Interviewer: The target is a BolA-like protein from Apicomplexa, with this sequence: MVRAVVEEKIRSALSPTILKLIDKSGGCGAAFDAVIVSSLFEGKSLLDRHRLVNSALSEEMDKIHAFSMKCHTPKEWEEKNKNE
The starting binder is an antibody Fv, heavy chain (H:) and light chain (L:): VH: QVQLVQSGGEVKKPGASVKVSCKASGYTFSMGIFSWVRQAPGQGLEWMGWIAHGMVDANYEQKFQGRVTMTTDTSTGTAYMELRSLTSDDTAVYYCAREVNNPPEILRLPVGFVWGQGTTVTVSS VL: DIQLTQSPDSLAVSLGERATINCKSSQSLYNTAFKMDDLAWYQQKPGQPPKLLIYWAKNRASGVPDRFSGSGSGTDFTLTISSLQAEDVAVYYCQQDANDYMTFGGGTKVDIK

Backbone model:
């Protein structure tokens, strides 16, 4: 339930080409790890990227105890994958 | 109504470390950032770094890289800043600041920071 | 690294008169993600922490009197106190967070004269 709402809001706000969202609380929706790849992050500082995600999820964050995220542009993601 | 309560003032000798705590209360938990700023006597505000609530990585001002560590404890809503290898130049009031968002509206925007009361750290031989 | 230059360093204004404080940024503070300028104004009284007055260059924070207004865009910003009150004696700071490094202006001390 919480995971599905979080995923929908990130997709709506950021149109990610890759979204990996893992519930670390055994399905309770209390803790998440996220990888978000979006062209909307191009030219944005790390602070702005975090603020964009926070803004998209502002109602849900009252229910989440921990949210760890990595926010990449598609170019950054491709370069990371070259080193696999 | 967000309130930030910091730990009490400390007197330290050169070479020691200090760890300042900052507890958010009266605040519905959200994913925002904590920023740490210090102010030496008679001087302006000097930004030290920020960390997002629940994040393990912080972003530090270059001057402090290597001797500052910022952490959060999500279970208590508390942020911490530890500054190591103190010198007399580190005598200052240390503030935490928490980013807040507007209440639910058509647009939810970050609304800048609310600040703690400050923690005076005095470094003297 | 973005530098903020405030002017004047100090200002004396008669009660009820207008006080004007300028903040100039070395780079544009326009934020393309939020389509607003990443500039805030803070008030600090002696022995107190800074208090937010203006966010996103032009928006008054909750509880801030109407006499405070922010204007400007890009690199040039202004804080105006339309009718100075005794309680407005303080140091005022502009602050940017348009990148990962937040910086403050040097401050402007406002006194009654």
Where on the target does it sit?

Designer: In the model, on a mostly helical face running from K44 to D62, plus the loop and strand from I64 to K70. Numbering is sequential along each chain shown. Leucines L46, L47 and L52 offer greasy surface, R51 offers positive charge, and D48, E59 and D62 offer negative charge. Further along, M61, F67 and M69 form a second apolar patch. The starting Fv is the first parent. All the structures and outcomes we discuss are computed by a prediction model, and no experiment has confirmed any of them.

Interviewer: The first mutant has M to F at position H:31 and A to L at position L:98. How does it fare?

Designer: Its predicted affinity is far higher, so it becomes the parent. H:M31, in CDR-H1, touches the target's V53, N54, M61, F67 and M69, and its backbone hydrogen-bonds to N54. H:F31 gives up that bond but reaches N54, L57, M61, I64 and F67. A flat aromatic ring probably suits this apolar patch. L:98, in CDR-L3, only grazes the target's S45 and D48 before and after, though the pair was not separated.

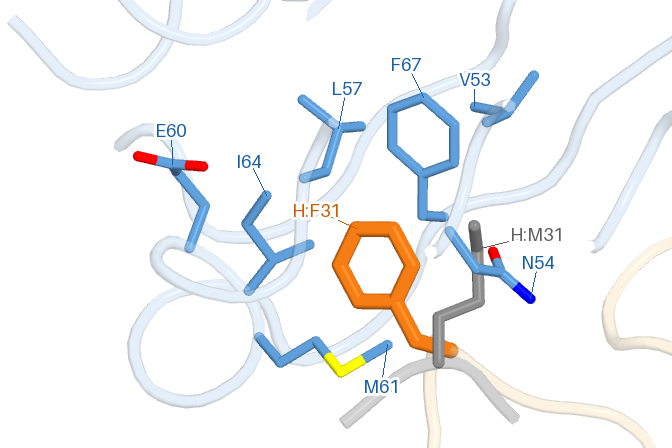
M to F at position H:31, with the old side chain gray, the new one orange and target residues including N54, L57, M61 and F67 blue. Throughout, dashed lines are the polar contacts of just the one model drawn; the description keeps to bonds found in a majority of the models.

Interviewer: Next, G to P at position H:32 together with D to Y at position L:97?

Designer: This mutant is predicted to bind far more weakly, and the parent stays. H:G32 lies in CDR-H1, lightly touching the target's N54. L:D97, in CDR-L3, rests on L47 and forms a salt bridge with R51. Neither new side chain is placed with confidence. One likely factor is that tyrosine has no negative charge to offer R51.

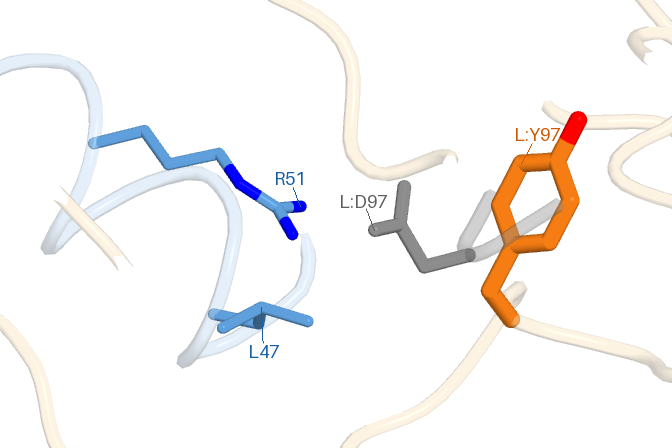
D to Y at position L:97, beside the target's L47 and R51.

Interviewer: Then two CDR-L1 replacements: A to I at position L:33 and D to E at position L:38.

Designer: It comes out behind in the prediction, so the parent is unchanged. L:I33 keeps the alanine's contacts with the target's K44 and D48 and adds L52. L:E38 does what L:D38 did, bridging to R51 while sitting uncomfortably near the like-charged D48. The local contacts don't explain the drop. Elsewhere, H:E99 no longer rests on R51 and H:N101 loses its hydrogen bond to S55, while H:R108 gains contacts with S58 and M61. Perhaps the added bulk disturbs its surroundings.

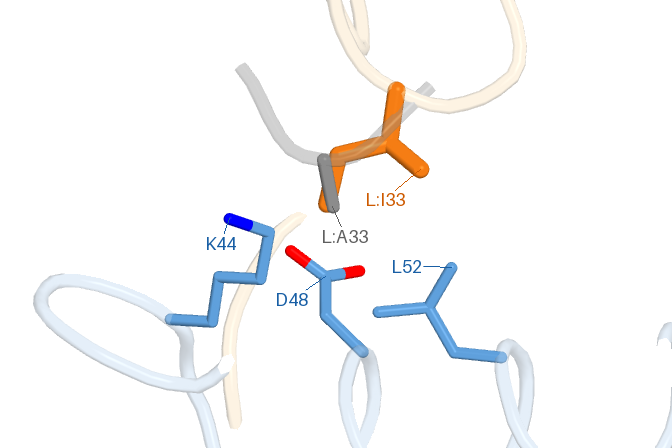
A to I at position L:33, near the target's K44, D48 and L52.

Interviewer: What about S to K at position H:30 with W to D at position H:50?

Designer: By the model, this mutant is far less likely to bind, and it is dropped. In the parent, H:S30 of CDR-H1 lies against the target's H65 and A66, with a backbone-to-backbone hydrogen bond to H65. H:W50 of CDR-H2 covers L46 and L47. Both new side chains lack a reliable position. A small, charged aspartate is presumably a poor partner for two leucines.

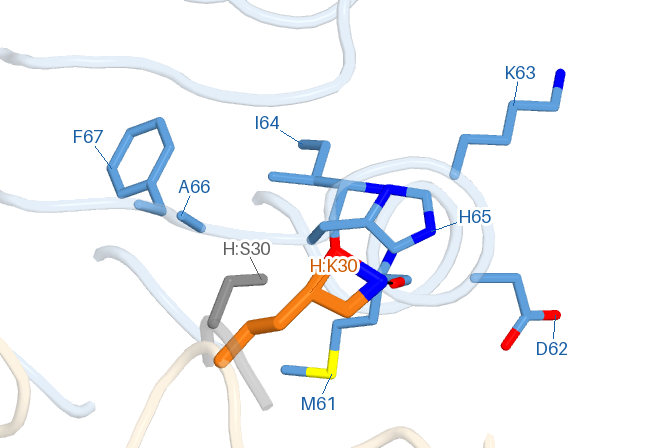
S to K at position H:30, around the target's M61, D62, I64, H65 and A66.

Interviewer: Back in CDR-H1, Y to W at position H:27 and F to Q at position H:29?

Designer: Predicted affinity is lower, and the parent holds. H:Y27 rests on the target's D62, whereas H:W27 finds no lasting partner. H:F29 merely brushes H65, while H:Q29 leans on M61. Nearby, H:F31 gains M69 but loses L57 and I64, and H:S30 leaves A66. H:R108 gains contacts with S55 and S58. The reshuffled greasy contacts of H:F31 may be part of the cost.

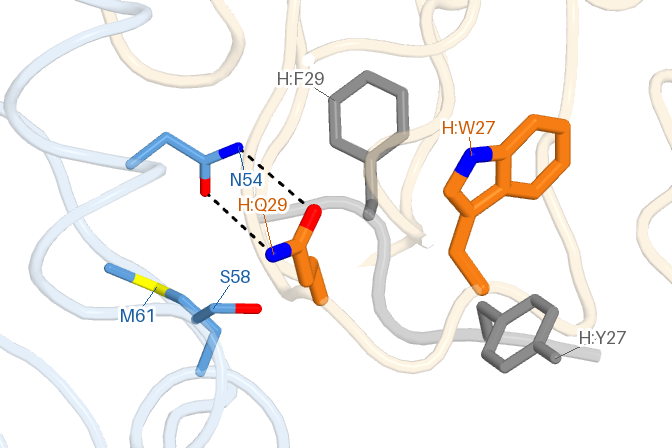
F to Q at position H:29 and Y to W at position H:27, with the old binder laid onto the new pose near the target's N54, S58 and M61.

Interviewer: Now N to D at position H:101 and F to Y at position L:34.

Designer: That pair falls far behind in the prediction, and the parent remains. H:N101, in CDR-H3, hydrogen-bonds to the target's S55 and touches M61; H:D101 holds neither. L:F34, in CDR-L1, lies on R51 and L52, but L:Y34 only skims D48 and R51. Tyrosine's added polarity may suit L52 less well. The whole pose also shifts, so the loss can't be pinned on either replacement.

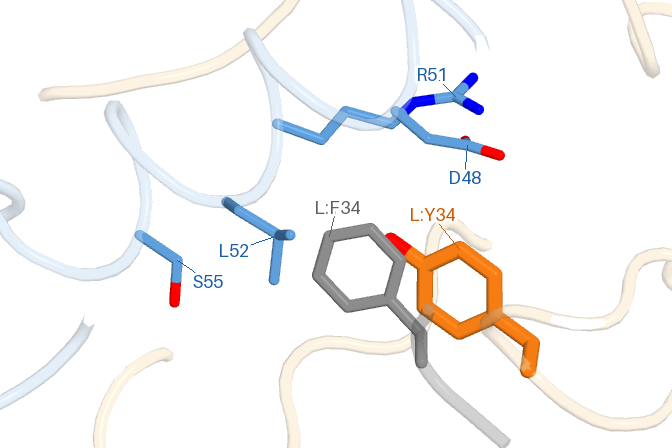
F to Y at position L:34, near the target's D48, R51, L52 and S55.

Interviewer: How about P to V at position H:104 with L to F at position L:98?

Designer: The model expects much weaker binding, and the parent is kept. H:P104 of CDR-H3 rests on the target's E59, a contact valine doesn't hold. L:F98 grazes S45 and D48 just as leucine does. H:N101 loses S55 and framework H:T74 loses A66, yet H:R108 gains S58 and moves away from the like-charged K9. These changes don't clearly account for so large a drop.

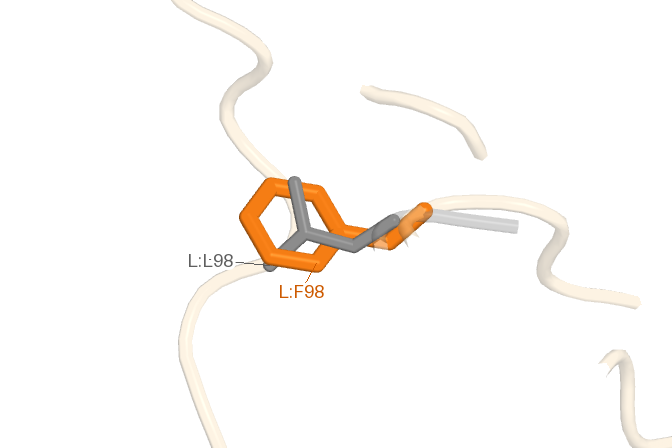
L to F at position L:98, with no target residue close enough to be drawn.

Interviewer: And N to H at position H:59 plus F to W at position L:34?

Designer: It is predicted to bind more weakly, despite gaining contacts, so the parent stays. H:N59, in CDR-H2, barely meets the target's L46; histidine rests on it properly. L:W34 keeps R51 and L52, adds S55 and hydrogen-bonds to D48. H:R108 also picks up S55 and E59, while H:N101 loses S55. The contacts don't explain the result; tryptophan's extra size might carry a cost they don't show.

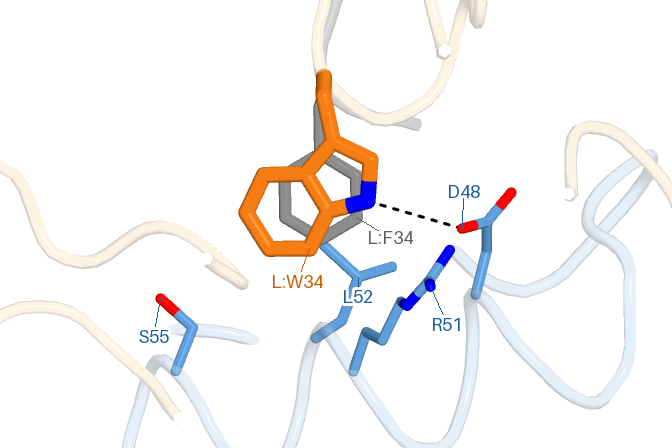
F to W at position L:34, near the target's D48, R51, L52 and S55.

Interviewer: Suppose position H:31 goes from F to T, and position H:99 from E to D.

Designer: Predicted affinity is far lower, and nothing carries forward. H:F31 spans the target's N54, L57, M61, I64 and F67; threonine keeps only M61 and F67. In CDR-H3, H:D99 retains the salt bridge with R51 but not the packing around it. H:N101 loses S55 as well. Smaller side chains probably leave more of the surface uncovered, though the two effects can't be separated.

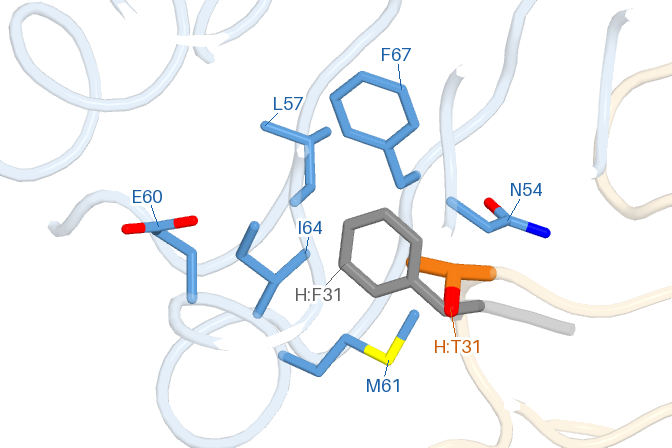
F to T at position H:31, near the target's N54, L57, M61, I64 and F67.

Interviewer: W to I at position H:50, with P to Q at position H:110?

Designer: This one lands far behind the parent in the prediction. H:W50 covers the target's L46 and L47, while isoleucine reaches only L47. H:P110, in CDR-H3, lies on R51, and glutamine finds no stable contact. H:V111 takes up some of R51 and L:F34 gains D48, but H:M55 loses H50 and H:N101 loses S55. Isoleucine is greasy enough, but probably too small to cover both leucines.

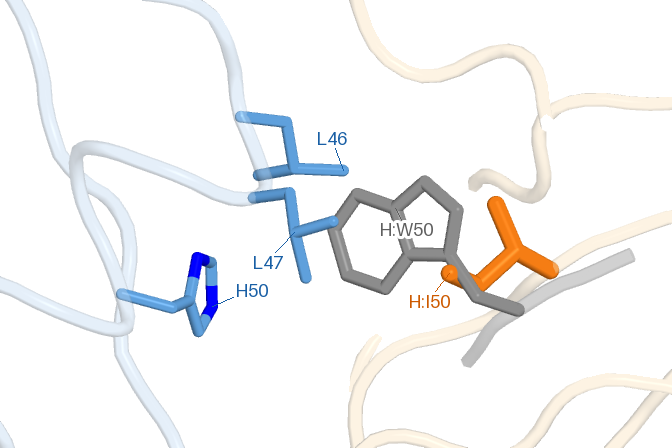
W to I at position H:50, near the target's L46, L47 and H50.

Interviewer: Next is Y to R at position H:27 and L to G at position H:109.

Designer: The prediction puts it level with the parent, which therefore stays. H:R27 exchanges tyrosine's contact with the target's D62 for a hydrogen bond to H65. H:109, in CDR-H3, only brushes S55 with either residue. H:S30 loses A66, but H:R108 no longer sits near K9. One polar contact seemingly substitutes for another at the edge of the site.

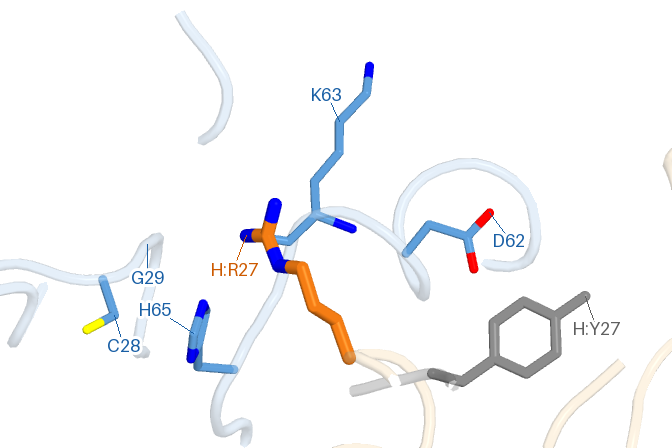
Y to R at position H:27, near the target's D62, K63 and H65.

Interviewer: Then Y to I at position H:27 and F to G at position H:31?

Designer: No real change in predicted affinity, and the parent is retained. H:I27 loses the target's D62, and H:G31 gives up all the aromatic packing, keeping a backbone hydrogen bond to N54. New hydrogen bonds appear: H:S30 to the backbone of M61, H:H53 to the backbone of F67, and the backbone of H:R108 to S55. These may offset the lost greasy contact, so H:F31 looks helpful but not indispensable.

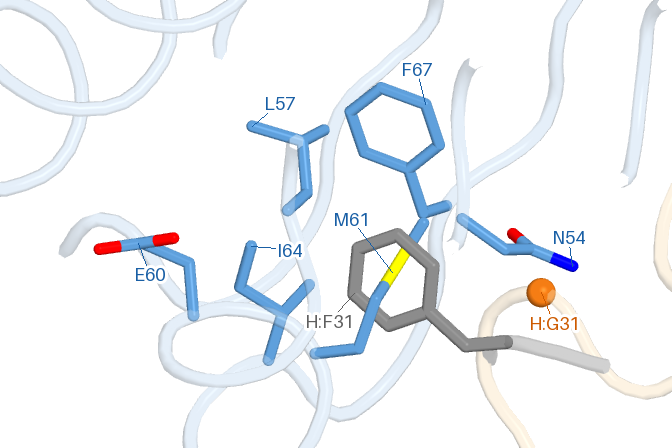
F to G at position H:31, near the target's N54, L57, M61, I64 and F67.

Interviewer: What do two serines do, M to S at position H:55 and D to S at position L:97?

Designer: The mutant comes out ahead in the prediction and becomes the new parent. H:M55 of CDR-H2 rests on the target's H50; serine lightly touches H50, S68 and M69. L:S97 gives up the salt bridge with R51 and only grazes R51 and L47. Meanwhile the backbone of H:G54 bonds to S68, and H:D57 hydrogen-bonds to H50 and touches L46. R51 still has other acidic partners, H:E99 and L:D38, which may be why losing one is tolerated.

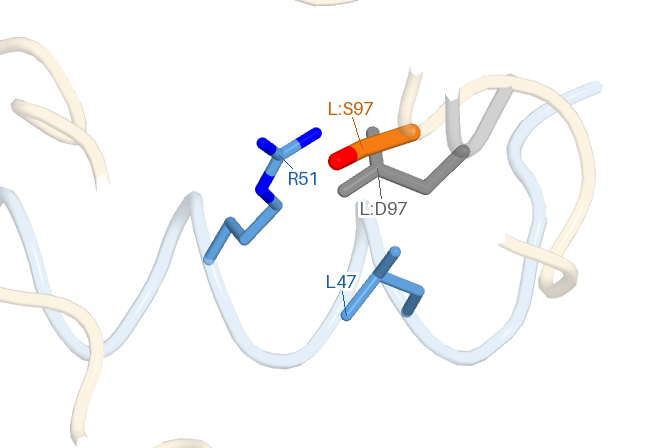
D to S at position L:97, beside the target's L47 and R51.

Interviewer: On that parent, S to A at position H:30 and P to N at position H:110?

Designer: It is less likely to bind, by the model, so the parent stands. H:A30 actually settles better than serine, against the target's I64, H65 and A66. H:N110, however, loses R51. L:S97 gains hydrogen bonds to R51, but H:E99 no longer packs there, H:N101 loses S55 and the backbone of H:N102 loses S58. The weakened CDR-H3 contacts may outweigh the gains.

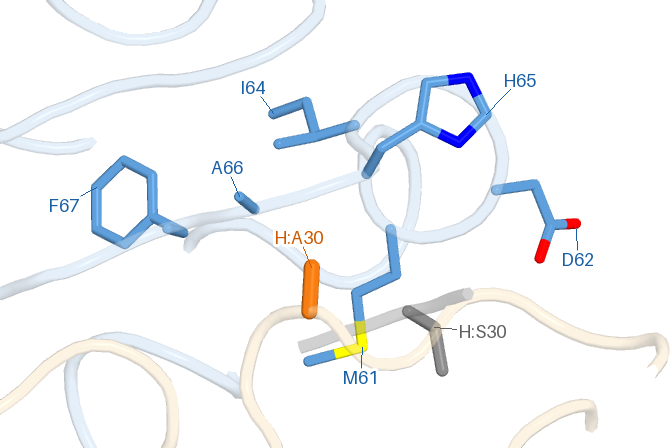
S to A at position H:30, near the target's M61, D62, I64, H65 and A66.

Interviewer: And P to N at position H:110 again, now with F to W at position L:34?

Designer: Predicted binding is far weaker, and the parent is unchanged. This time H:N110 does stay on the target's R51. L:W34 keeps L52 but loses R51. H:T28 gains D62 and L:S97 gains hydrogen bonds to R51, while H:N101 and H:R108 both lose theirs to S55. Losing those polar links may contribute, but the contacts don't settle how much each replacement costs.

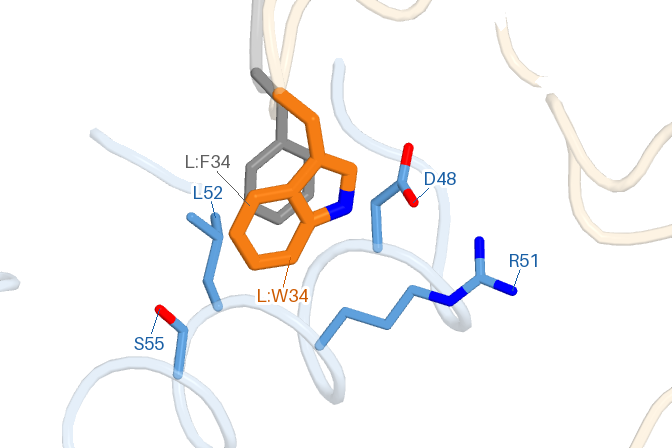
F to W at position L:34, near the target's D48, R51, L52 and S55.

Interviewer: So which design finishes on top?

Designer: The mutant with serines at H:55 and L:97, which also carries H:F31 and L:L98. It is predicted to bind far more tightly than the starting Fv, with moderate confidence in the modelled interface. Its sequence: VH: QVQLVQSGGEVKKPGASVKVSCKASGYTFSFGIFSWVRQAPGQGLEWMGWIAHGSVDANYEQKFQGRVTMTTDTSTGTAYMELRSLTSDDTAVYYCAREVNNPPEILRLPVGFVWGQGTTVTVSS VL: DIQLTQSPDSLAVSLGERATINCKSSQSLYNTAFKMDDLAWYQQKPGQPPKLLIYWAKNRASGVPDRFSGSGSGTDFTLTISSLQAEDVAVYYCQQSLNDYMTFGGGTKVDIK

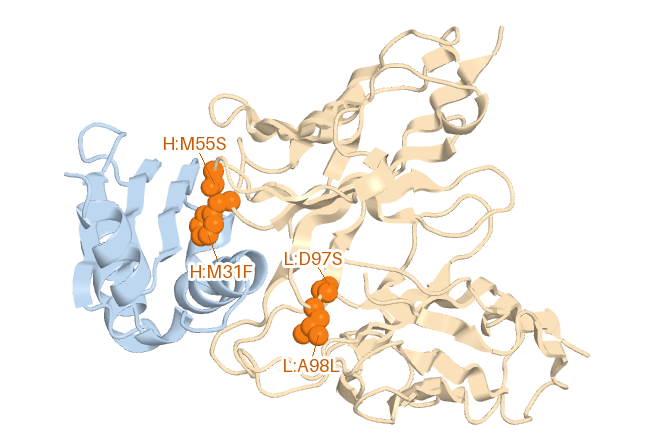
The whole final complex, with the target pale blue, the binder pale orange and the side chains that differ from the start shown as orange spheres.

Interviewer: What does this target want from a binder?

Designer: The predictions favor a large aromatic over the target's L46 and L47: tryptophan at H:50, where aspartate and isoleucine both came in mutants that fell far behind. They favor phenylalanine at L:34, against R51 and L52; tyrosine and tryptophan never helped there. At H:31, phenylalanine suits the patch around M61 and F67, but glycine held level in one pairing, so it isn't essential.

R51 wants negative charge. Glutamate at H:99 and aspartate at L:38 supply it, and L:97 can be a small serine. Proline at H:110 also looks worth keeping beside R51, since glutamine and asparagine both came in losing mutants. Asparagine at H:101 is a sensible partner for S55, though a mutant lacking that bond once held level. H:D57, near H50 and K70, and L:D100, bonded to the backbone of L46 and L47, look useful from contacts alone, as neither was replaced.

H:27 is more forgiving: arginine and isoleucine held level. What the predictions advise against is charge over the leucines, or extra bulk in CDR-L1. Nearly every replacement came in a pair, so these are leanings to test one at a time.